The starting design was an antibody Fv set against a MerR-like DNA binding protein from Dinghuibacter, possibly just one domain of that protein. It did not sit anywhere convincingly: the prediction could not settle on a way of placing it on the target. All the structures here are predictions, and every outcome is a computed assessment of their interfaces rather than a measurement.

Target sequence: MDQQEWIPAEVFCTHHHIELSLVQAIGDYGLVDISLSEGQVLISTDGLADLERVLRLYGDLGINLEGIEAISFLLERVRSLQHEVRILKARLKAYE

Starting design: VH: EVQLVESGGGLVQPKGSLKLSCATSGFLFSSIIMHWVRQAPGKDLEWVARIRSESVGGATYYAASVKDRITISRDDSQSMLYLEMNSLRSEDTAMYYCVRERAIGGRRILAFWGQGTTLTVSS VL: EIQMTQTTSSLSASLGDRVTISCRASQDIGLFLNWYQQQPDGAVKLLIYYTDKLASGVPSRFSGSGSGTDYSLTITNLEQEDIATYFCQQDADFPPTFGGGTKLEIK

The predicted pose of the binder on its target:
């Protein structure tokens, strides 16, 4: 529960050749969990895959952060529906 | 440790004005969407307003019940959130909460709440 | 706006009991339902998000379930600190809206 690893956002930004301000904006749109510790911006290692996906959408496909927010919301609705389908299939299997 | 401390509540005459403040610490305020939520005595919680960070333009959104009378604002350099209320009515009497949003899997959760500050509009 | 209804406004139970608090949405909210605990002094904290995910630091005796329009919060092994009012809230559509609350008392 409390075993979350964090890396400095500057390290991530240097590796990906992006500005810290972009990571902060991605955080504001709710697309990544970020923290502040002793004046340093930190990124959860659990969220790095999601953040890299956001960067591909933003940088490679040219989708603005508002569009990525909408995509993220739609993906969560899809996951919700997939969950409901799994529940319904399990209920159906109980009658077999 | 996330801390949200509201202040500025009190007794106000009808049609009066008041500005609530929320001092924040323990998180990167400049990258976080902030909200105000209120609860009138014996009533449901009611979302009032939200504001995006200054770095992405500071867009504001308001509940229809308070539109044109209330202004949400922030000072990211001071880590402060504000709610300025004008033309106060008796129905604005409530406990007002400063609320920090948390992002989890693309969802916006009203995750951290301050202790609240009470606004009473005299009848 | 999506209306959230908690038909039970007050509930009495004994220490150690299992209680279930219900919440109904006016339309399908697709598991986008959160639960909050409000202490008698007014302090509010998140208990559960996305129907069944426990917020950090919340004891496992709290659990959530539901789908579509019907959702529940279950508290097992009721403790004194669980005296509070419990609110559901949807985040499926803007603006966020809250249920009327269910006040839990120990008899």
């Amino acid at each position: 529960m409390d075993q979350q690893e964090w890396i400095p956002a500057e390290v991530f930004c240097t590796h990906h050749h992006i500005e810290l301000s972009l990571v902060q904006a991605i955080g504001d749109y709710g697309l990544v969990d970020i923290s502040l510790s002793e004046g340093q911006v930190l990124i959860s290692t659990d969220g790095l895959a999601d953040l890299e996906r956001v960067l591909r959408l933003y940088g490679d496909l040219g989708i603005n952060l508002e569009g990525i927010e909408a995509i993220s919301f739609l993906l969560e609705r899809v996951r919700s529906l997939q969950h409901e389908v799994r529940i319904l299939k399990a209920r159906l299997k109980a009658y077999e | 440790e996330v801390q949200l401390v509201e202040s500025g509540g009190g007794l106000v005459q009808p049609k009066g004005s008041l500005k609530l403040s929320c001092a924040t610490s323990g998180f990167l305020f400049s990258s976080i969407i902030m909200h105000w939520v209120r609860q009138a005595p014996g009533k449901d919680l009611e979302w009032v307003a939200r504001i995006r960070s200054e770095s992405v333009g500071g867009a504001t959104y308001y509940a229809a019940s308070v539109k044109d009378r209330i202004t949400i604002s922030r000072d990211d350099s001071q880590s402060m959130l504000y709610l300025e209320m004008n033309s106060l009515r008796s129905e604005d009497t409530a406990m007002y909460y400063c609320v920090r949003e948390r992002a989890i899997g693309g969802r916006r959760i009203l995750a951290f709440w301050g202790q609240g500050t009470t606004l009473t509009v005299s009848s | 706006e999506i209306q959230m209804t908690q038909t039970t406004s007050s509930l009495s139970a004994s220490l150690g009991d299992r209680v279930t608090i219900s919440c109904r949405a006016s339309q399908d909210i697709g598991l986008f339902l959160n639960w909050y605990q409000q202490q008698p002094d007014g302090a509010v904290k998140l208990l559960i998000y996305y129907t069944d995910k426990l917020a950090s630091g919340v004891p496992s005796r709290f659990s959530g379930s539901g789908s579509g329009t019907d959702y529940s919060l279950t508290i097992t092994n009721l403790e004194q600190e669980d005296i509070a009012t419990y609110f559901c809230q949807q985040d499926a559509d803007f603006p966020p809206t809250f249920g009327g609350g269910t006040k839990l008392e120990i008899k």

HC and LC denote the antibody's heavy and light chains, with residues numbered sequentially along each chain shown rather than by an antibody numbering scheme.

Round 1 changed HC G to E at position 105, in CDR-H3, and the modelled interaction got weaker. Glutamate adds a negative charge and takes away some of glycine's backbone freedom, but neither version had a reliable placement on the target, so there were no contacts from which to read a cause. The starting design remained the best so far.

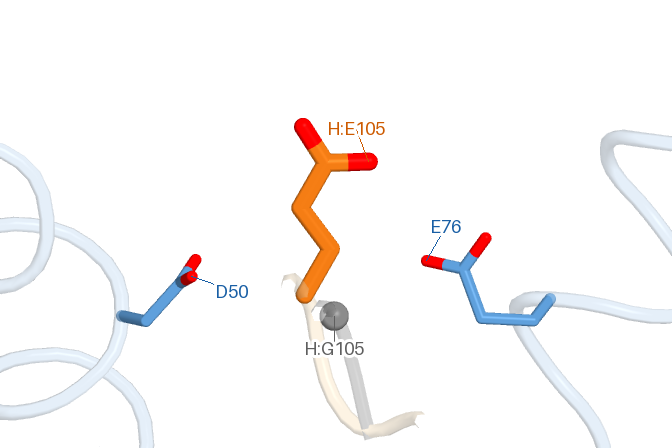
HC G to E at position 105 is shown with target D50 and E76, with the old side chain in gray, the new one in orange and target residues in blue. Here and below, any dashes link polar atoms that lie close in one sampled model; some don't hold up in repeat predictions, and the text doesn't count them.

Round 2 made four HC mutations together: S to H at position 31, V to I at position 56, R to L at position 107 and R to Q at position 108. The modelled interaction got stronger, and all four were carried forward. Where there had been no dependable pose, each new residue now had a partner. HC H31, in CDR-H1, lay against target Q24 and D28 and hydrogen bonded to D28. HC I56, in CDR-H2, rested on target D28 and Y29. In CDR-H3, HC L107 packed against target E76, while HC Q108 hydrogen bonded to the backbone of target Y29 and G30.

The chemistry was sensible. Histidine offers both a flat ring and a hydrogen bond donor to a carboxylate, isoleucine gives a tyrosine more nonpolar surface than valine does, and a glutamine amide pairs readily with exposed backbone. Since the mutations arrived together, however, none could be given the credit alone.

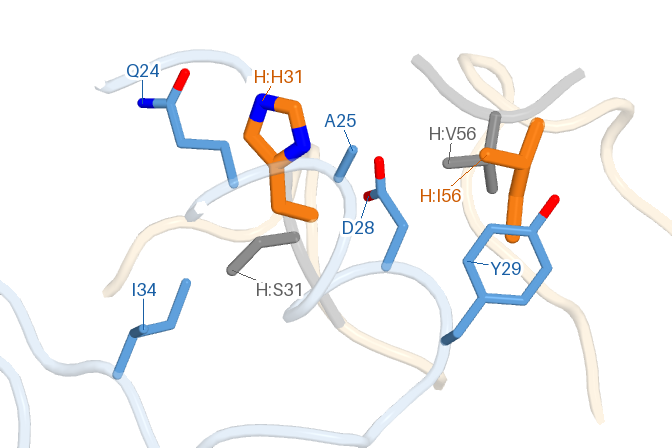
HC S to H at position 31 and V to I at position 56 are shown with target Q24, A25, D28, Y29 and I34.

In round 3, LC F to L at position 94 strengthened the modelled interaction and joined the best design so far. This CDR-L3 position held no consistent contact with the target as either phenylalanine or leucine. The contact that appeared was on the other chain, where HC I32 now packed against target I34. A smaller side chain may have let the loops settle differently, but any such effect was indirect.

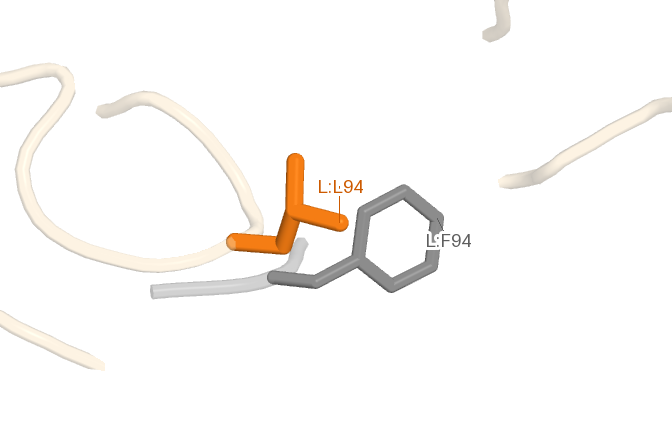
LC F to L at position 94 is shown, with no target residue near enough to be drawn.

Round 4 changed LC I to V at position 29, in CDR-L1, and the modelled interaction grew stronger again, so the valine was kept. Neither residue engaged the target steadily, and the contacts do not explain the gain. This position commonly points inward and supports the loop, so removing one carbon might have adjusted how its neighbours were presented.

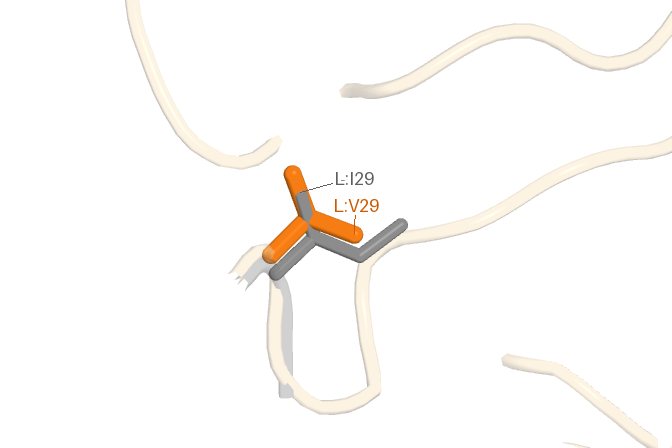
LC I to V at position 29 is shown, with no target residue within drawing range.

With HC G to L at position 26 in round 5, the modelled interaction became much weaker. The glycine, at the start of CDR-H1, had only grazed target S35 and L36, and the leucine made no lasting contact at all. So light a touch seems too little to account for so large a loss. Glycine can adopt backbone angles that are costly for leucine, and the likelier reading is that the loop needed that freedom. The glycine stayed.

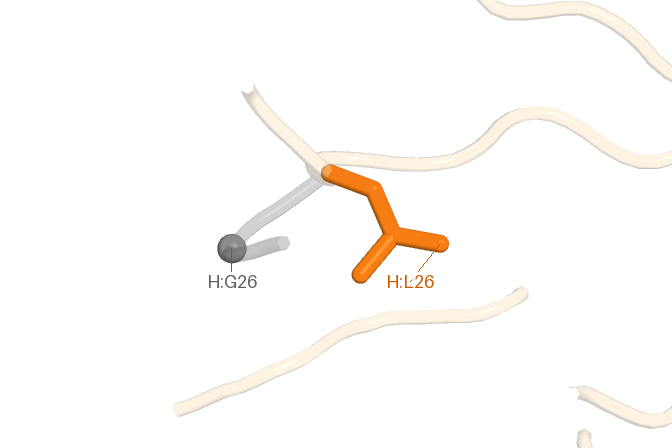
HC G to L at position 26 is shown with the old binder laid onto the new pose and no target residue close enough to draw.

Round 6 brought HC I to S at position 32, also in CDR-H1, which made the modelled interaction stronger and gave a new best design so far. The isoleucine had by then been only brushing target I34, and the serine instead brushed target D28. Nearby, HC L28 gained packing against target L36, while HC R102 lost a hydrogen bond to target Q4 and its packing on D33. Serine itself contributed little contact, so I would infer that removing bulk helped the loop lie against the target's hydrophobic strand residues, and that this outweighed the losses.

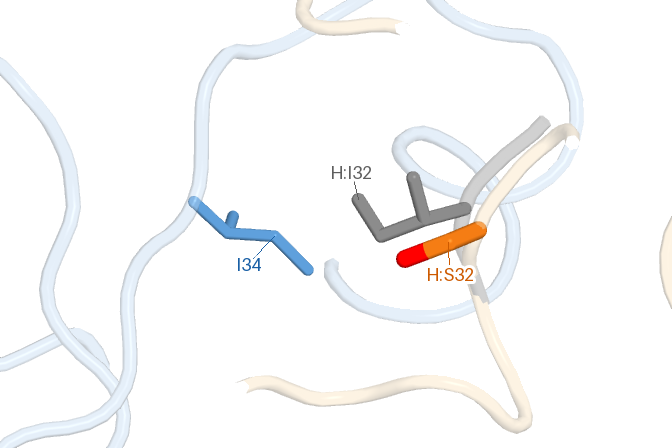
HC I to S at position 32 is shown with target I34.

Round 7 tried LC F to Y at position 32, in CDR-L1. The modelled interaction weakened sharply, and the mutation was dropped. The phenylalanine had lain across target E76, R77 and S80 on the face of a helix. Tyrosine still packed on E76 and S80 and added hydrogen bonds to the backbone of E76 and R77, but its neighbours fared badly. LC Y50 lost its hydrogen bond to target E76, and the backbones of LC D91 and A92 both lost theirs to target R77. Accommodating the hydroxyl probably shifted the light chain against the helix, so that the new bonds came at the expense of an existing network.

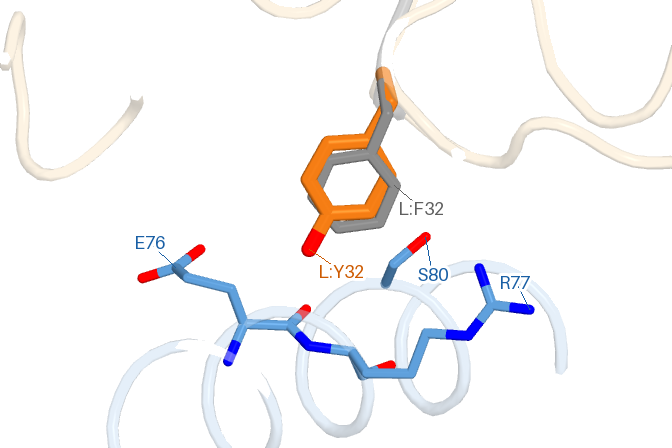
LC F to Y at position 32 is shown with target E76, R77 and S80.

Round 8 combined HC S to T at position 32, HC R to Y at position 52, HC R to K at position 102 and LC D to L at position 91. The modelled interaction was about as strong as in the best design so far, and none of the four was kept. HC T32 gave up serine's faint contact with target D28. In CDR-H2, HC R52 had packed on target Y29 and formed a salt bridge with E69, whereas tyrosine packed on E69 and hydrogen bonded to it.

In CDR-H3, HC K102 merely lay against target D33, where arginine had made a salt bridge. HC R100 picked up a salt bridge to that aspartate, and HC A103 lost its packing on it. In CDR-L3, LC L91 retained the backbone hydrogen bond to target R77. Both acidic target residues thus still had polar partners, which may explain the even result, although individual gains and losses could have cancelled.

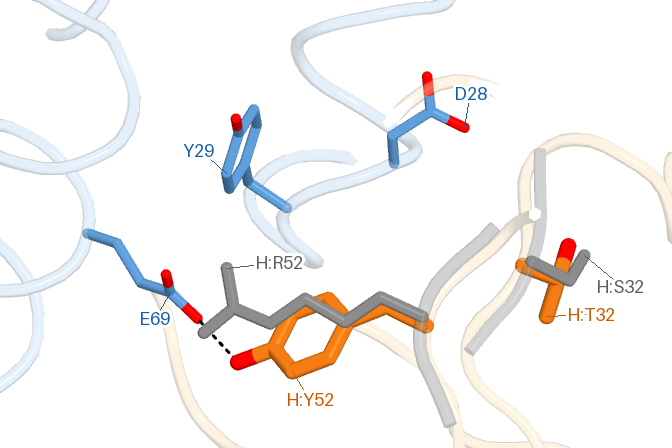
HC R to Y at position 52 and S to T at position 32 are shown with target D28, Y29 and E69.

HC E to Q at position 101, in round 9, left the modelled interaction essentially unchanged and was not adopted. Neither side chain at this CDR-H3 position had a steady partner on the target, so removing the charge apparently mattered little. HC L28 lost its packing on target L36, without a clear overall cost.

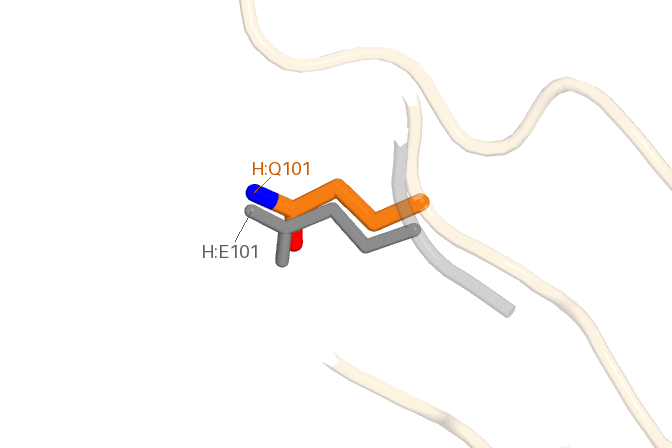
HC E to Q at position 101 is shown, with no target residue near enough to appear.

Round 10 changed HC I to L at position 109, and the modelled interaction held level. The swap preserved size and hydrophobicity at a CDR-H3 position that made no regular target contact before or after. The isoleucine was retained.

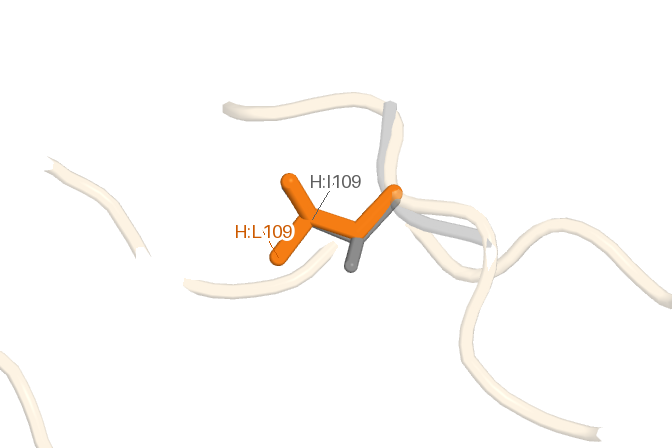
HC I to L at position 109 is shown, with no target residue close enough to include.

In round 11, LC D to W at position 91 made no real difference to the modelled interaction, and the aspartate stayed. Tryptophan made the same backbone hydrogen bond to target R77 that aspartate and leucine had made. That such different residues were accommodated suggests that this position served the interface mainly through its main chain.

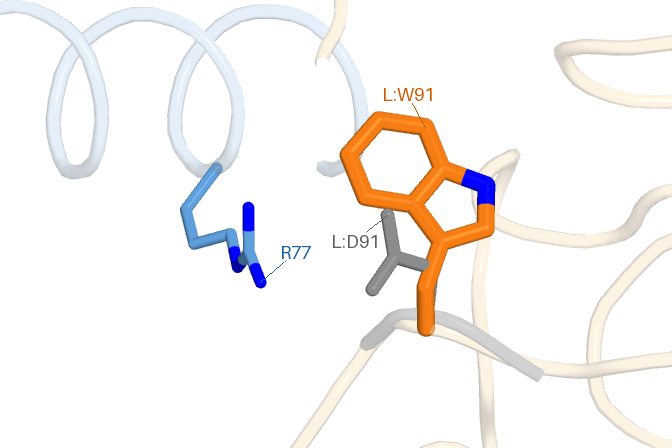
LC D to W at position 91 is shown with target R77.

Round 12 changed HC I to F at position 33, in CDR-H1, and gave a weaker modelled interaction, so it was set aside. The isoleucine had made only glancing contact with target D28, Y29 and G30, while the phenylalanine packed properly on Y29 and G30. Around it, HC H31 moved from target Q24 to I34, HC L28 lost target V41, and HC S53 lost its hydrogen bond to target D28. New salt bridges from HC R100 to target D33 and from HC R102 to target D46 did not compensate. The ring seems to have won its own packing by pushing the neighbouring loops out of register.

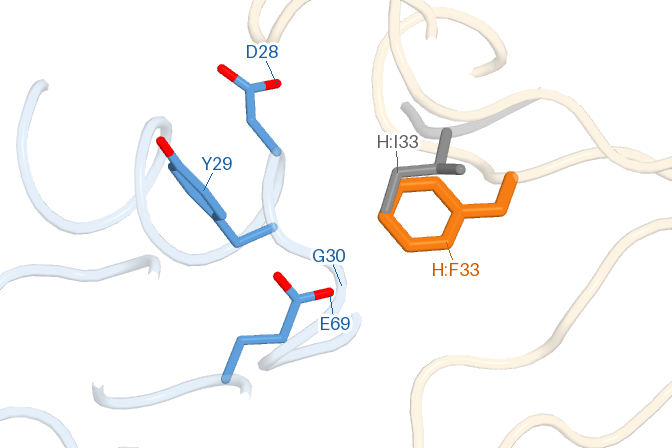
HC I to F at position 33 is shown with target D28, Y29, G30 and E69.

After LC G to T at position 30 in round 13, the modelled interaction was much as before, and the mutation was not carried forward. This CDR-L1 glycine had just skimmed target S80, whereas threonine made a backbone hydrogen bond to S80 and packed on target L81. LC L31 gave up its own hydrogen bond and packing with S80 and met target I87 instead, while LC Y50 gained both kinds of contact with S80. HC Q108 also lost its bond to the backbone of target Y29. It looked like a redistribution of contacts with no net benefit.

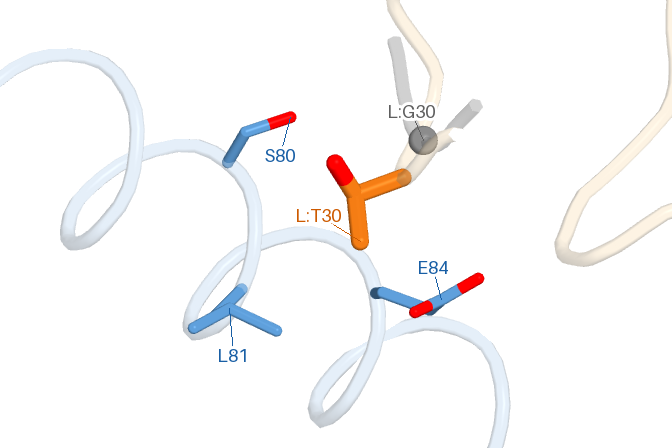
LC G to T at position 30 is shown with target S80, L81 and E84.

Round 14 changed HC S to M at position 32, and the modelled interaction got weaker, leaving serine in place. Methionine packed on target I34, in place of serine's light touch on D28. HC R100 lost its hydrogen bond to the backbone of I34 and formed a salt bridge with target D33, on which HC R102 now packed as well. LC D91 lost its backbone bond to target R77. Both methionine and isoleucine had reached I34 and both had fared worse than serine, which suggests that a large hydrophobic residue here crowds the interface.

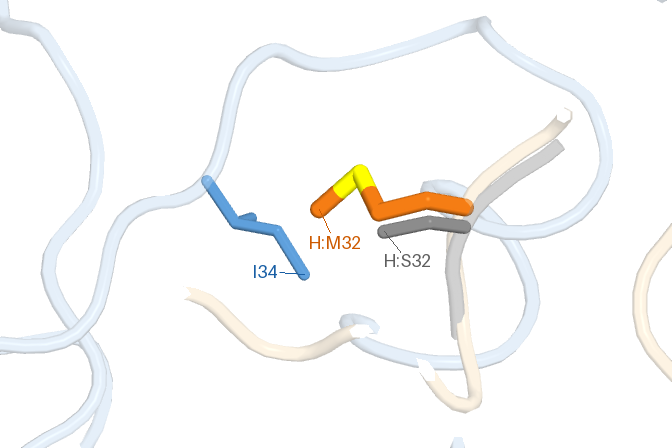
HC S to M at position 32 is shown with target I34.

In round 15, HC L to Y at position 28 produced no appreciable change in the modelled interaction, and leucine was kept. From CDR-H1, the leucine had covered target I34, L36 and V41. Tyrosine covered the same residues, reached target S35 and hydrogen bonded to Q24, while HC R100 gained a salt bridge with target D33. The extra contacts brought no advantage, perhaps because covering the hydrophobic patch was what mattered and leucine already did that.

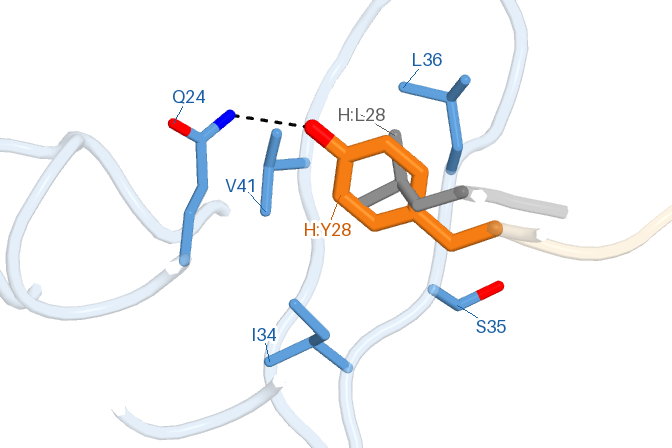
HC L to Y at position 28 is shown with target Q24, I34, S35, L36 and V41.

The best design overall was the one from round 6, carrying HC H31, S32, I56, L107 and Q108 together with LC V29 and L94. Its modelled interaction was far stronger than that of the starting design, though the predicted interface was only moderately confident, and whether it really binds is unknown.

Final design: VH: EVQLVESGGGLVQPKGSLKLSCATSGFLFSHSIMHWVRQAPGKDLEWVARIRSESIGGATYYAASVKDRITISRDDSQSMLYLEMNSLRSEDTAMYYCVRERAIGGLQILAFWGQGTTLTVSS VL: EIQMTQTTSSLSASLGDRVTISCRASQDVGLFLNWYQQQPDGAVKLLIYYTDKLASGVPSRFSGSGSGTDYSLTITNLEQEDIATYFCQQDADLPPTFGGGTKLEIK

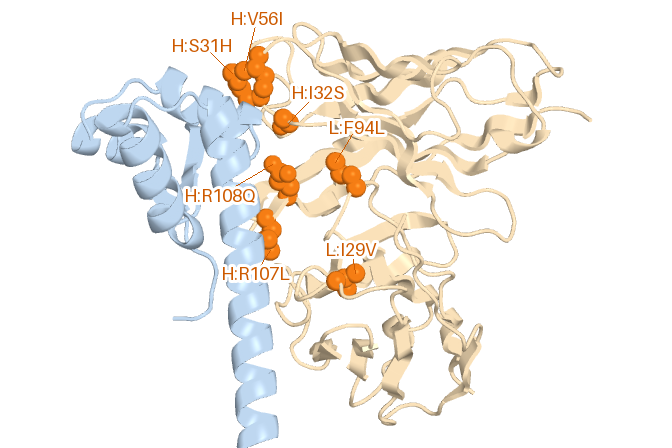
The whole final complex is shown with the target in pale blue, the binder in pale orange and the side chains that differ from the start as orange spheres.

For this target, the predictions favor a heavy chain that spans the helix bearing Q24, D28 and Y29 and the loop and strands that follow it. Target I34, L36 and V41 suit a sizeable hydrophobic side chain at HC 28, either leucine or tyrosine. Target D28 takes hydrogen bonds from HC H31, S53 and S55, with HC I56 providing nonpolar cover for D28 and Y29. HC R52 and R102 pair with target E69 and D33, although these particular salt bridges may be replaceable. HC R100 and Q108 supply polar groups to the target backbone at I34 and Y29, and HC A103 packs on target V32 and D33.

On the helix carrying target E76, R77, S80 and H83, the predictions favor a plain aromatic ring at LC 32, flanked by the nonpolar LC L31 and HC L107. Around these lie hydrogen bonds from LC Y50 to target E76, from the LC L31 backbone to target S80, and from the backbones of LC 91 and 92 to target R77. LC D28 sits near the like-charged target E84, a possible liability that was not tested.

The predictions also favor glycine at HC 26, a small residue at HC 32, and the smaller valine and leucine at LC 29 and 94, away from direct contact. Above all they disfavor leucine at HC 26 and a hydroxyl on the ring at LC 32, followed by added bulk at HC 32 or 33. A side chain that gained contacts for itself was of no predicted benefit here when its neighbours lost theirs.